Target, a thioesterase domain-containing protein from Alicyclobacillus: MRFILQPLDQFLGFQYQRLSSARVLILLQLKPIHFNSVGVVHGGIISTMVDVAMSNLVEADENGVQRAVTTDLHTTFVTGATGEMLAAEASIVKQGRRLMYAECEVRNDQDQLVARSVGTFFMKQTE

Starting binder, an antibody Fv: VH: EVQLVESGGGLVQPGGSLRLSCAASGFTIDKFVMNWVRQAPGKGLEWVSYIIGGTNRKYYADSVKGRFTISRDNAKNSLYLQMNSLRAEDTAVYYCARMPNEYNGEEHGGHWGQGTLVTVSS VL: DIQLTQSPSSLSASVGDRVTITCQASQDIIDALNWYQQKPGKAPKLLIYDADKLETGVPSRFSGSGSGTDFTFTISSLQPEDIATYYCQQNYNKSSYTFGGGTKVEIK

Here is the predicted structure of the unmutated complex.
């Protein structure tokens, strides 16, 4: 199954795992560029992780182009993210006709919950 | 060649403890979902626990929560199951298993070890 | 926990027969269902993952289908070496994996 290829993900340093047809994990080894001035990971980095994780629940096409687009993304930041890495685990909640509902949890290397997210994705037509 | 070799099984009295080991070769254990699965004599398969590679995320069957602990040593490429407060119903062959996974676009198949027998008996 | 009900619990068939085993989940698990073969006295072996994907090195006579709650495992032409117990297993629920009760396949 093919992951979405995009330069932002590579620049940020994301690693990808598909745990099953309904579960994707995005790993990020934390570097200084990911942290804000108060010493926690930028909320935008976490929002990007959850969007990428949930978007990859739908297999990319043969060119690495996504087959679904984000229509709604809601992220609750539970605690300031610290540690050496973050792991975002996305799961399909409901696969409808043209819509997919997904959820994602972000935890650090100490297994502390950092963020929880839900999202809705619209399937693009293949023809 | 992918291999998983369990060890540490044996005979133990109820209330006792035992630590199972699983040595992995041919792949990096920290990139996979690693499982313990058990099979009581003459019975079906029962999932016990897993740990997600690259994370410290662990899950346990209700029947073993609070008594068993799964862990991983990346330097030794090994998986462990610490079993405490053992009961007669924990008697089983214990298998170490790698779940199928796709890591950065590469597909990797599932594999099982040959198992190690744990007998809990007075 | 997600319950998996396998049917039948056992069956007997002739070499060359088509064999069909079903697995029913207590809730929608999308495609997150695997099939394992366990020969007598041996460790389980993965045959099918994600409902319909054939594991590398597994003969093409084995196949899987279904989604949601109803899944089917098929051996298109039973061979003597296919004597085993077959298990379905779900990994949709991140907090608890489960196995079906198994189906014992014998040659009559």
């Amino acid at each position: 199954m093919r992951f979405i290829l995009q330069p932002l993900d590579q620049f940020l340093g994301f690693q990808y795992q598909r745990l099953s047809s309904a579960r994707v994990l995005i790993l990020l080894q934390l570097k200084p560029i990911h942290f804000n001035s108060v010493g926690v990971v930028h909320g935008g980095i976490i929002s990007t992780m959850v969007d990428v994780a949930m978007s990859n629940l739908v297999e990319a096409d043969e060119n690495g182009v996504q087959r679904a687009v984000t229509t709604d993304l809601h992220t609750t930041f539970v605690t300031g993210a610290t540690g050496e890495m973050l792991a975002a685990e996305a799961s399909i909640v409901k696969q409808g006709r043209r819509l997919m509902y997904a959820e994602c949890e972000v935890r650090n290397d100490q297994d502390q919950l950092v963020a929880r997210s839900v999202g809705t994705f619209f399937m693009k037509q293949t023809e | 060649e992918v291999q998983l070799v369990e060890s540490g099984g044996g005979l133990v009295q109820p209330g006792g403890s035992l630590r199972l080991s699983c040595a992995a070769s041919g792949f990096t254990i920290d990139k996979f979902v690693m499982n313990w699965v058990r099979q009581a004599p003459g019975k079906g398969l029962e999932w016990v626990s897993y740990i997600i590679g690259g994370t410290n995320r662990k899950y346990y069957a209700d029947s073993v929560k609070g008594r068993f602990t799964i862990s991983r040593d990346n330097a030794k490429n090994s998986l462990y199951l610490q079993m405490n407060s053992l009961r007669a119903e924990d008697t089983a062959v214990y298998y170490c298993a790698r779940m199928p996974n796709e890591y950065n676009g590469e597909e990797h198949g599932g594999h099982w070890g040959q198992g190690t027998l744990v007998t809990v008996s007075s | 926990d997600i319950q998996l009900t396998q049917s039948p619990s056992s069956l007997s068939a002739s070499v060359g027969d088509r064999v069909t085993i079903t697995c029913q989940a207590s809730q929608d698990i999308i495609d997150a269902l695997n099939w394992y073969q366990q020969k007598p006295g041996k460790a389980p072996k993965l045959l099918i993952y994600d409902a319909d994907k054939l594991e590398t090195g597994v003969p093409s006579r084995f196949s899987g289908s279904g989604s949601g709650t109803d899944f089917t495992f098929t051996i298109s032409s039973l061979q003597p070496e296919d004597i085993a117990t077959y298990y379905c297993q779900q990994n949709y629920n991140k907090s608890s994996y489960t196995f079906g009760g198994g189906t014992k396949v014998e040659i009559k």

The site is mostly strand. CDR-H3 runs along target Q15 to R18, CDR-H2 reaches across L19 toward E89 and D111, and VL meets S21 to R23, I92 and E105. Binder residues carry the prefix VH or VL, and all others belong to the target. Numbering is sequential along each chain, not by an antibody scheme.

Every structure and outcome here is computed rather than measured. Each variant is built on and compared with the incumbent, the best design so far.

## Variant 1: CDR-H2, H3 and L1

What do VH I52S + VH G53P + VH N101Q + VL D31K do to predicted binding? It stays about the same, so the starting design remains the incumbent.

VH S52 gives up isoleucine's packing on L19, but the longer VH Q101 reaches that leucine while still hydrogen-bonding to Q17. VH P53 trades a backbone bond to Q17 for packing on L25, and the VL K31 backbone bonds to S21. Gains and losses may cancel.

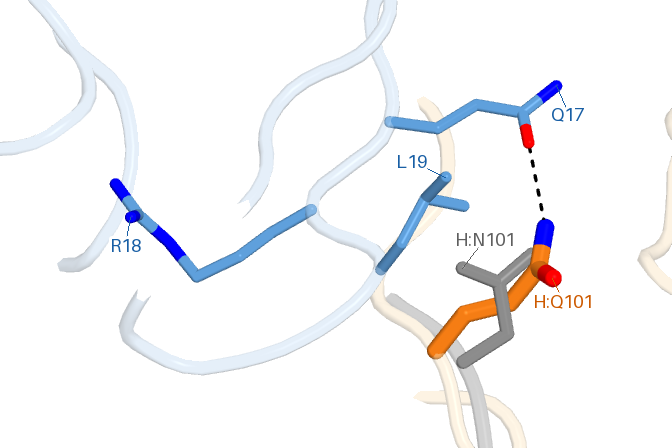
VH N101Q beside Q17, R18 and L19, with the old side chain gray, the new one orange and target residues blue. Each close-up shows one of several predicted models, with close polar atoms joined by dashes; some don't hold up in repeat predictions, and the text doesn't count them.

## Variant 2: CDR-H3

True or false: VH Y103I + VH N104D boost predicted affinity. False; it stays roughly level, and the pair is dropped.

VH I103 packs on Q17 as tyrosine does. VH D104 loses asparagine's hydrogen bond to Q15 but keeps its bonds to the Y16 backbone, which may matter more.

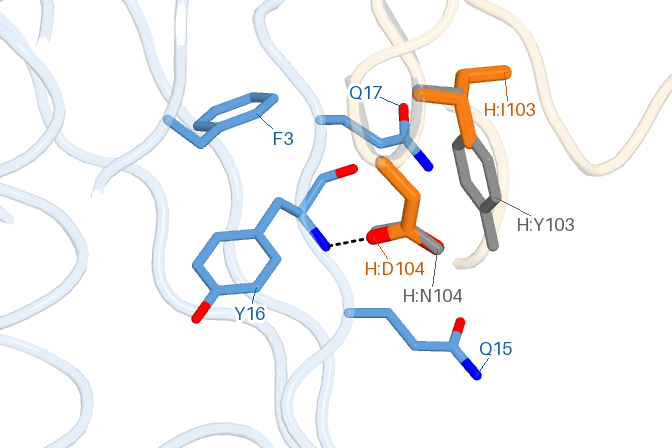
VH Y103I + VH N104D with F3, Q15, Y16 and Q17.

## Variant 3: CDR-L3

Does VL Y92A gain or lose modelled affinity? Neither, to any clear degree, and the incumbent stands.

The tyrosine packs on A22 and hydrogen-bonds to the I92 backbone, whereas alanine only grazes the target. The ring appears dispensable here, perhaps helped by VL N91 switching its backbone bond from R23 to S20.

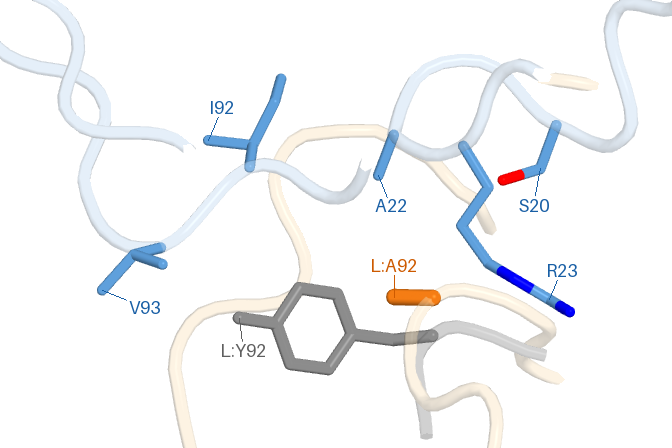
VL Y92A near S20, A22, R23 and I92.

## Variant 4: CDR-H2 and H3

How do VH I52R + VH M99E affect predicted binding? It becomes stronger, and this variant is the new incumbent.

VH R52 leaves L19 to pack on L25 and take over the E89 salt bridge from VH R57. Arginine suits a spot where a hydrophobic residue and an acid lie together. VH E99 brushes L19 and R23, where methionine has no steady contact, and its charge may complement R23. Neither substitution is tested alone.

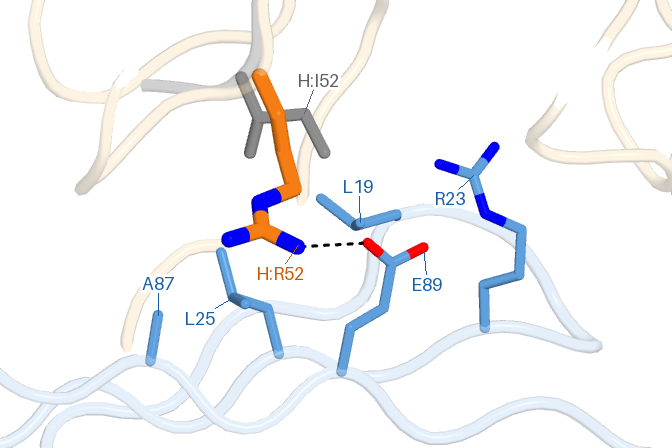
VH I52R among L19, R23, L25 and E89.

## Variant 5: CDR-H1, H3, L2 and L3

True or false: VH K31S + VH N101F + VL K53M + VL Y97R raise expected affinity. False; it falls sharply, and none is kept.

VL R97 replaces a hydrogen bond to R23 with a nearby positive charge, and VH Y50 loses its bond to R23 too. Repulsion is a plausible cause, though VH F101 also swaps a hydrogen bond to Q17 for packing. VH S31 retains its backbone bond to Q17, and VL M53 loses only a glancing touch on M1.

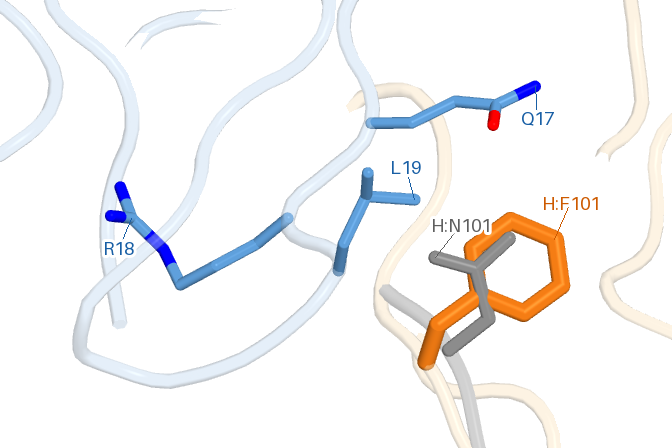
VH N101F beside Q17, R18 and L19.

## Variant 6: CDR-H2 and H3

Is predicted affinity gained or lost with VH T55R + VH R57V + VH Y103T + VH N104L? Much is lost, so the incumbent stays.

No reliable pose emerges, leaving only the old contacts to reason from. Valine cannot replace the VH R57 salt bridge to D111, and leucine cannot make the VH N104 side-chain bond to the Y16 backbone. VH T55, against A87, becomes bulky and charged, while VH Y103, against Q15 and Q17, shrinks. Any of these could contribute.

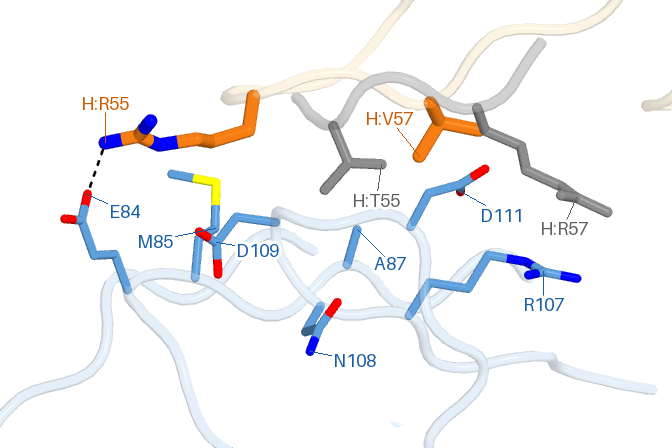
VH T55R + VH R57V with A87, R107 and D111.

## Variant 7: CDR-H2

What follows for modelled binding from VH G53V? It becomes far weaker, and glycine stays.

Valine packs on L25, which glycine hardly reaches. But VH R52 loses its own packing there, and the hydrogen bonds from VH K31 to Q17 and VH Y50 to R23 disappear. The branched side chain may displace its neighbours.

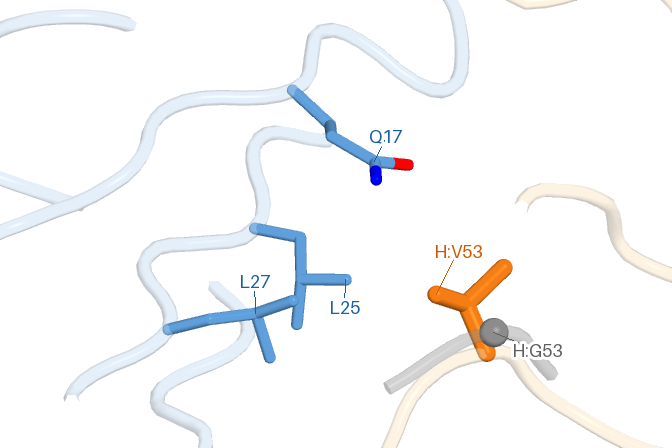
VH G53V near Q17, L25 and L27.

## Variant 8: CDR-L1

True or false: VL D31K increases predicted affinity. True, and it joins the incumbent.

Aspartate only skims S21, while VL K31 hydrogen-bonds to it through its backbone. VH N101 also gains packing on Q17. Lysine may help position the loop, but the contacts show no direct role for its charge.

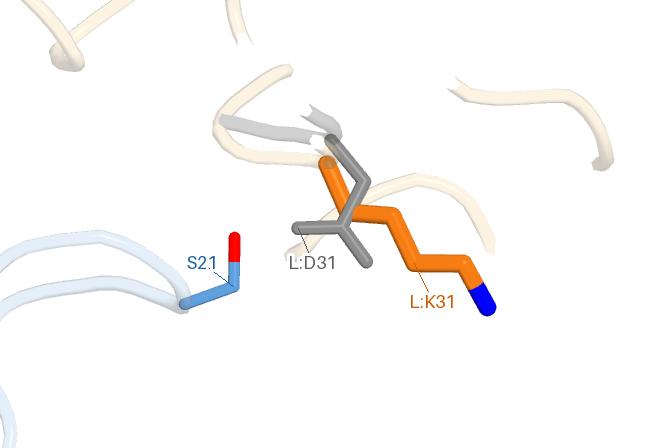
VL D31K beside S21.

## Variant 9: CDR-H2

Does the VH G53P variant gain or lose computed affinity? Neither; it is roughly conserved, and the incumbent holds.

Proline adds packing on Q17 and L25, while CDR-H3 loses contacts with M1 and Q15. Unlike valine, it leaves the neighbouring contacts intact, perhaps because its compact ring suits the loop's shape.

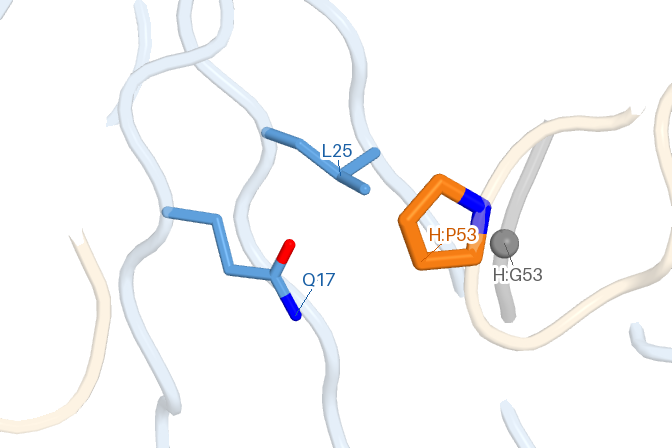
VH G53P with Q17 and L25.

## Variant 10: CDR-H2, H3 and L1

What effect do VH G53P + VH N101Q + VH Y103I + VL I29V have on predicted binding? It strengthens, and all four are carried forward.

VH P53 packs on L25, and VH Q101 bonds to Q17 while reaching L19. VH I103 packs on Q17 without tyrosine's bond to Q15, and VH E102 moves from M1 and F3 onto Y16. VL 29 has no steady target contact either way. Proline alone is neutral, so the gain probably needs one or more of the others.

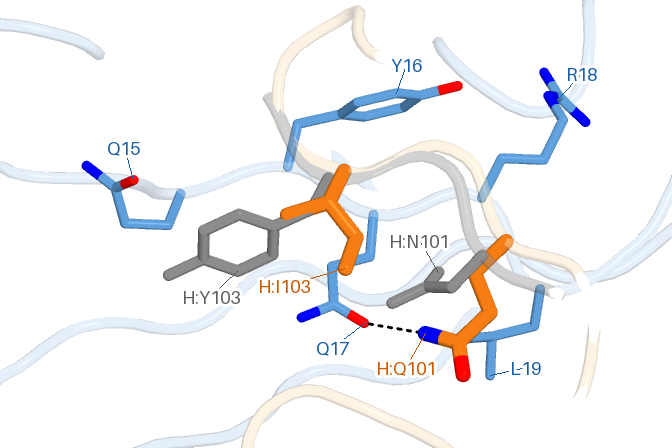
VH N101Q + VH Y103I along Q15 to L19.

## Variant 11: CDR-H3 and VL

True or false: VH G105I + VL K31H + VL D50T + VL N91W improve expected affinity. False; it drops steeply, and all are discarded.

The complex has no dependable pose, so the cause is uncertain. In the incumbent, VL K31 and VL D50 bond to S21, and the VL N91 backbone bonds to R23. Tryptophan may crowd this region, as may isoleucine where VH G105 skims F3 and Y16.

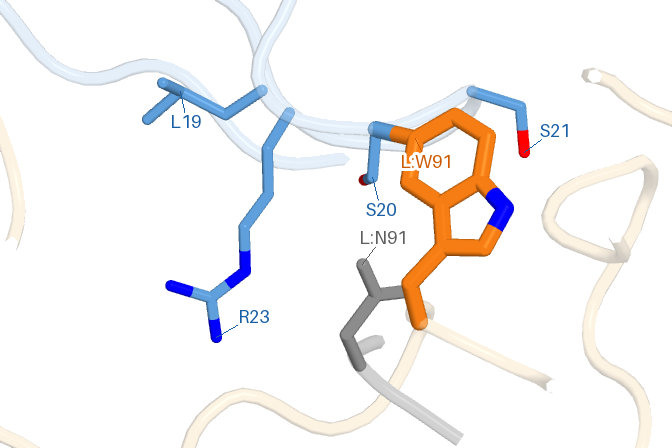
VL N91W near L19, S20, S21 and R23.

## Variant 12: CDR-H2, H3 and L1

Do VH P53Q + VH G54N + VH E102L + VL I30W gain or lose modelled affinity? They lose a great deal, and the incumbent stands.

VH Q53 adds a bond to Q17, VH N54 packs on L27 and M85, and VL W30 keeps I92 while trading A22 for Q95. However, VH L102 abandons Y16 for M1, F3 and R18, and VH T55 comes off R107 and N108. The added bulk may shift the loops, though the contacts single out no cause.

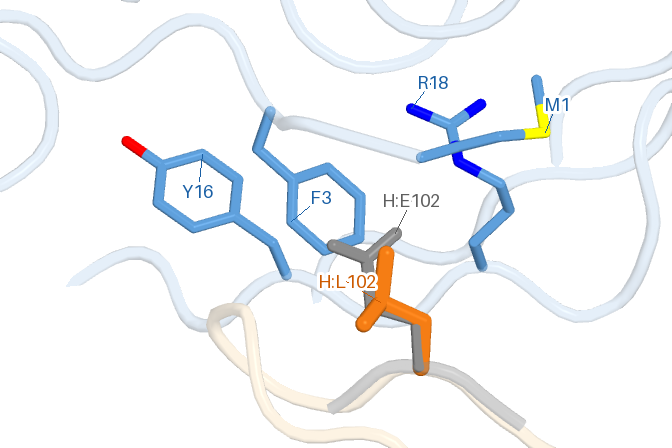
VH E102L among M1, F3, Y16 and R18.

## Variant 13: CDR-H2, L1 and L3

How does predicted binding respond to VH P53Q + VH R57P + VL A32G + VL Y92W? It weakens greatly, and nothing is kept.

VH P57 gives up the D111 salt bridge and packing on R107, and VL G32 loses alanine's backbone bond to S21. VH Y50 also releases R23. These losses seem to outweigh the new bonds from VH Q53 to Q17 and from the VL W92 backbone to R23.

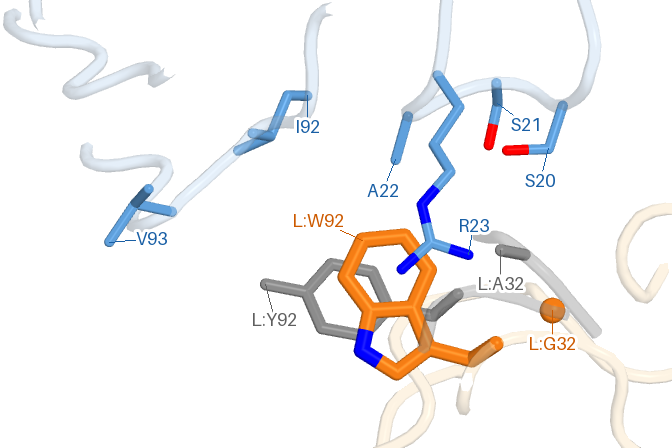
VL A32G + VL Y92W with S21, A22, R23 and I92.

## Variant 14: VH and CDR-L3

True or false: VH V33Y + VH R57Y + VH G105N + VL Y97V lift computed affinity. False; it is far lower, so the incumbent remains.

VH Y33 extends from L19 to L25 and E89, VH Y57 hydrogen-bonds to R107 and D111, and VH N105 reaches the R2 and F3 backbone. Yet the D111 salt bridge is gone, and valine cannot make the VL Y97 hydrogen bond to R23. Those polar interactions may be worth more than the additions.

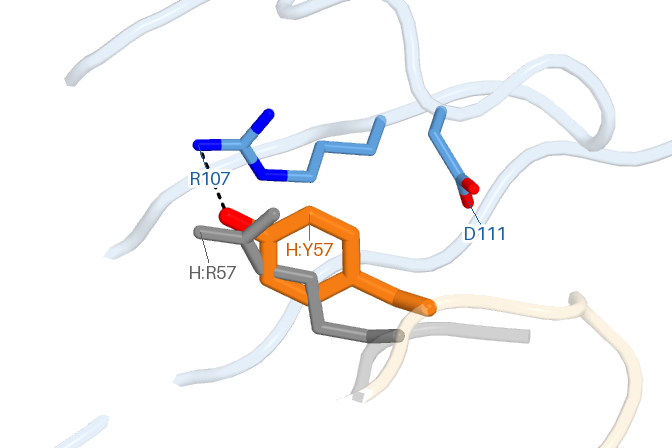
VH R57Y with R107 and D111.

## Variant 15: CDR-H3 and L3

Is predicted affinity gained or lost with VH N104Y + VL Y97W? It is lost by a wide margin, and the pair is set aside.

VH Y104 packs on Q15 and keeps main-chain pairing with Y16, but loses asparagine's side-chain bonds to both. VL W97 merely brushes R23. Both changes remove hydrogen bonds that larger rings apparently cannot make up for.

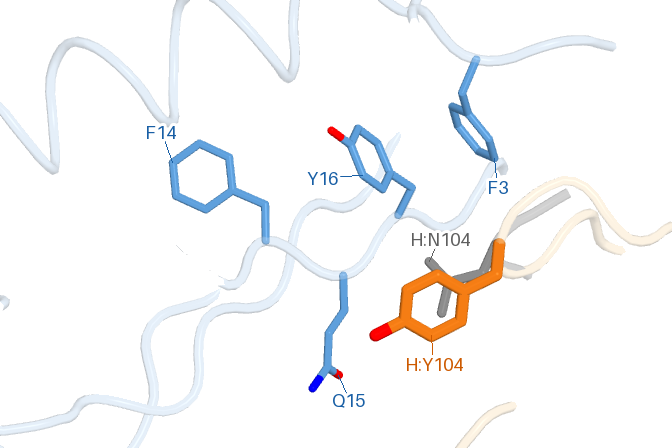
VH N104Y near F3, Q15 and Y16.

## What the target favors

Variant 10 is the best design, with a confidently modelled interface and far stronger predicted binding than the start. It carries VH I52R + VH G53P + VH M99E + VH N101Q + VH Y103I + VL I29V + VL D31K.

Its sequence: VH: EVQLVESGGGLVQPGGSLRLSCAASGFTIDKFVMNWVRQAPGKGLEWVSYIRPGTNRKYYADSVKGRFTISRDNAKNSLYLQMNSLRAEDTAVYYCAREPQEINGEEHGGHWGQGTLVTVSS VL: DIQLTQSPSSLSASVGDRVTITCQASQDVIKALNWYQQKPGKAPKLLIYDADKLETGVPSRFSGSGSGTDFTFTISSLQPEDIATYYCQQNYNKSSYTFGGGTKVEIK

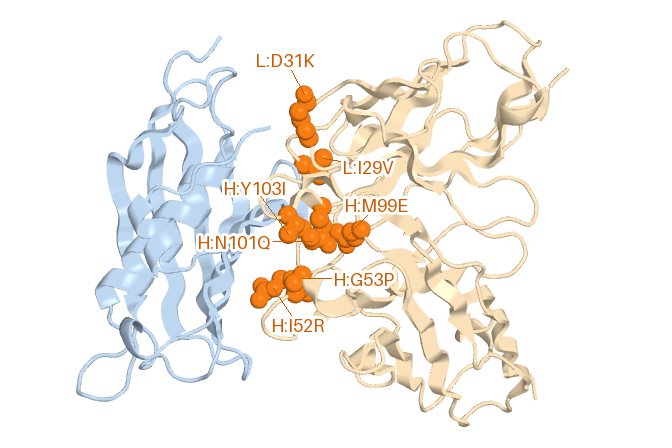
The whole final complex, with the target pale blue, the binder pale orange and the side chains that differ from the start as orange spheres.

The predictions favor hydrogen bonding along Q15 to R18: glutamine at VH 101, reaching Q17 and L19, and a small polar residue at VH 104. Either isoleucine or tyrosine can pack at VH 103. Arginines at VH 52 and VH 57 complement E89 and D111, and the tyrosines at VH 50 and VL 97 hold R23. Near S21, lysine is preferred to aspartate at VL 31, while VL 92 can do without its ring.

They favor glycine or proline at VH 53 and warn against valine there. Every variant replacing VH R57 or VL Y97 fares far worse, although always alongside other substitutions. With the same caveat, avoid positive charge next to R23 and bulky side chains that add packing at the expense of established hydrogen bonds.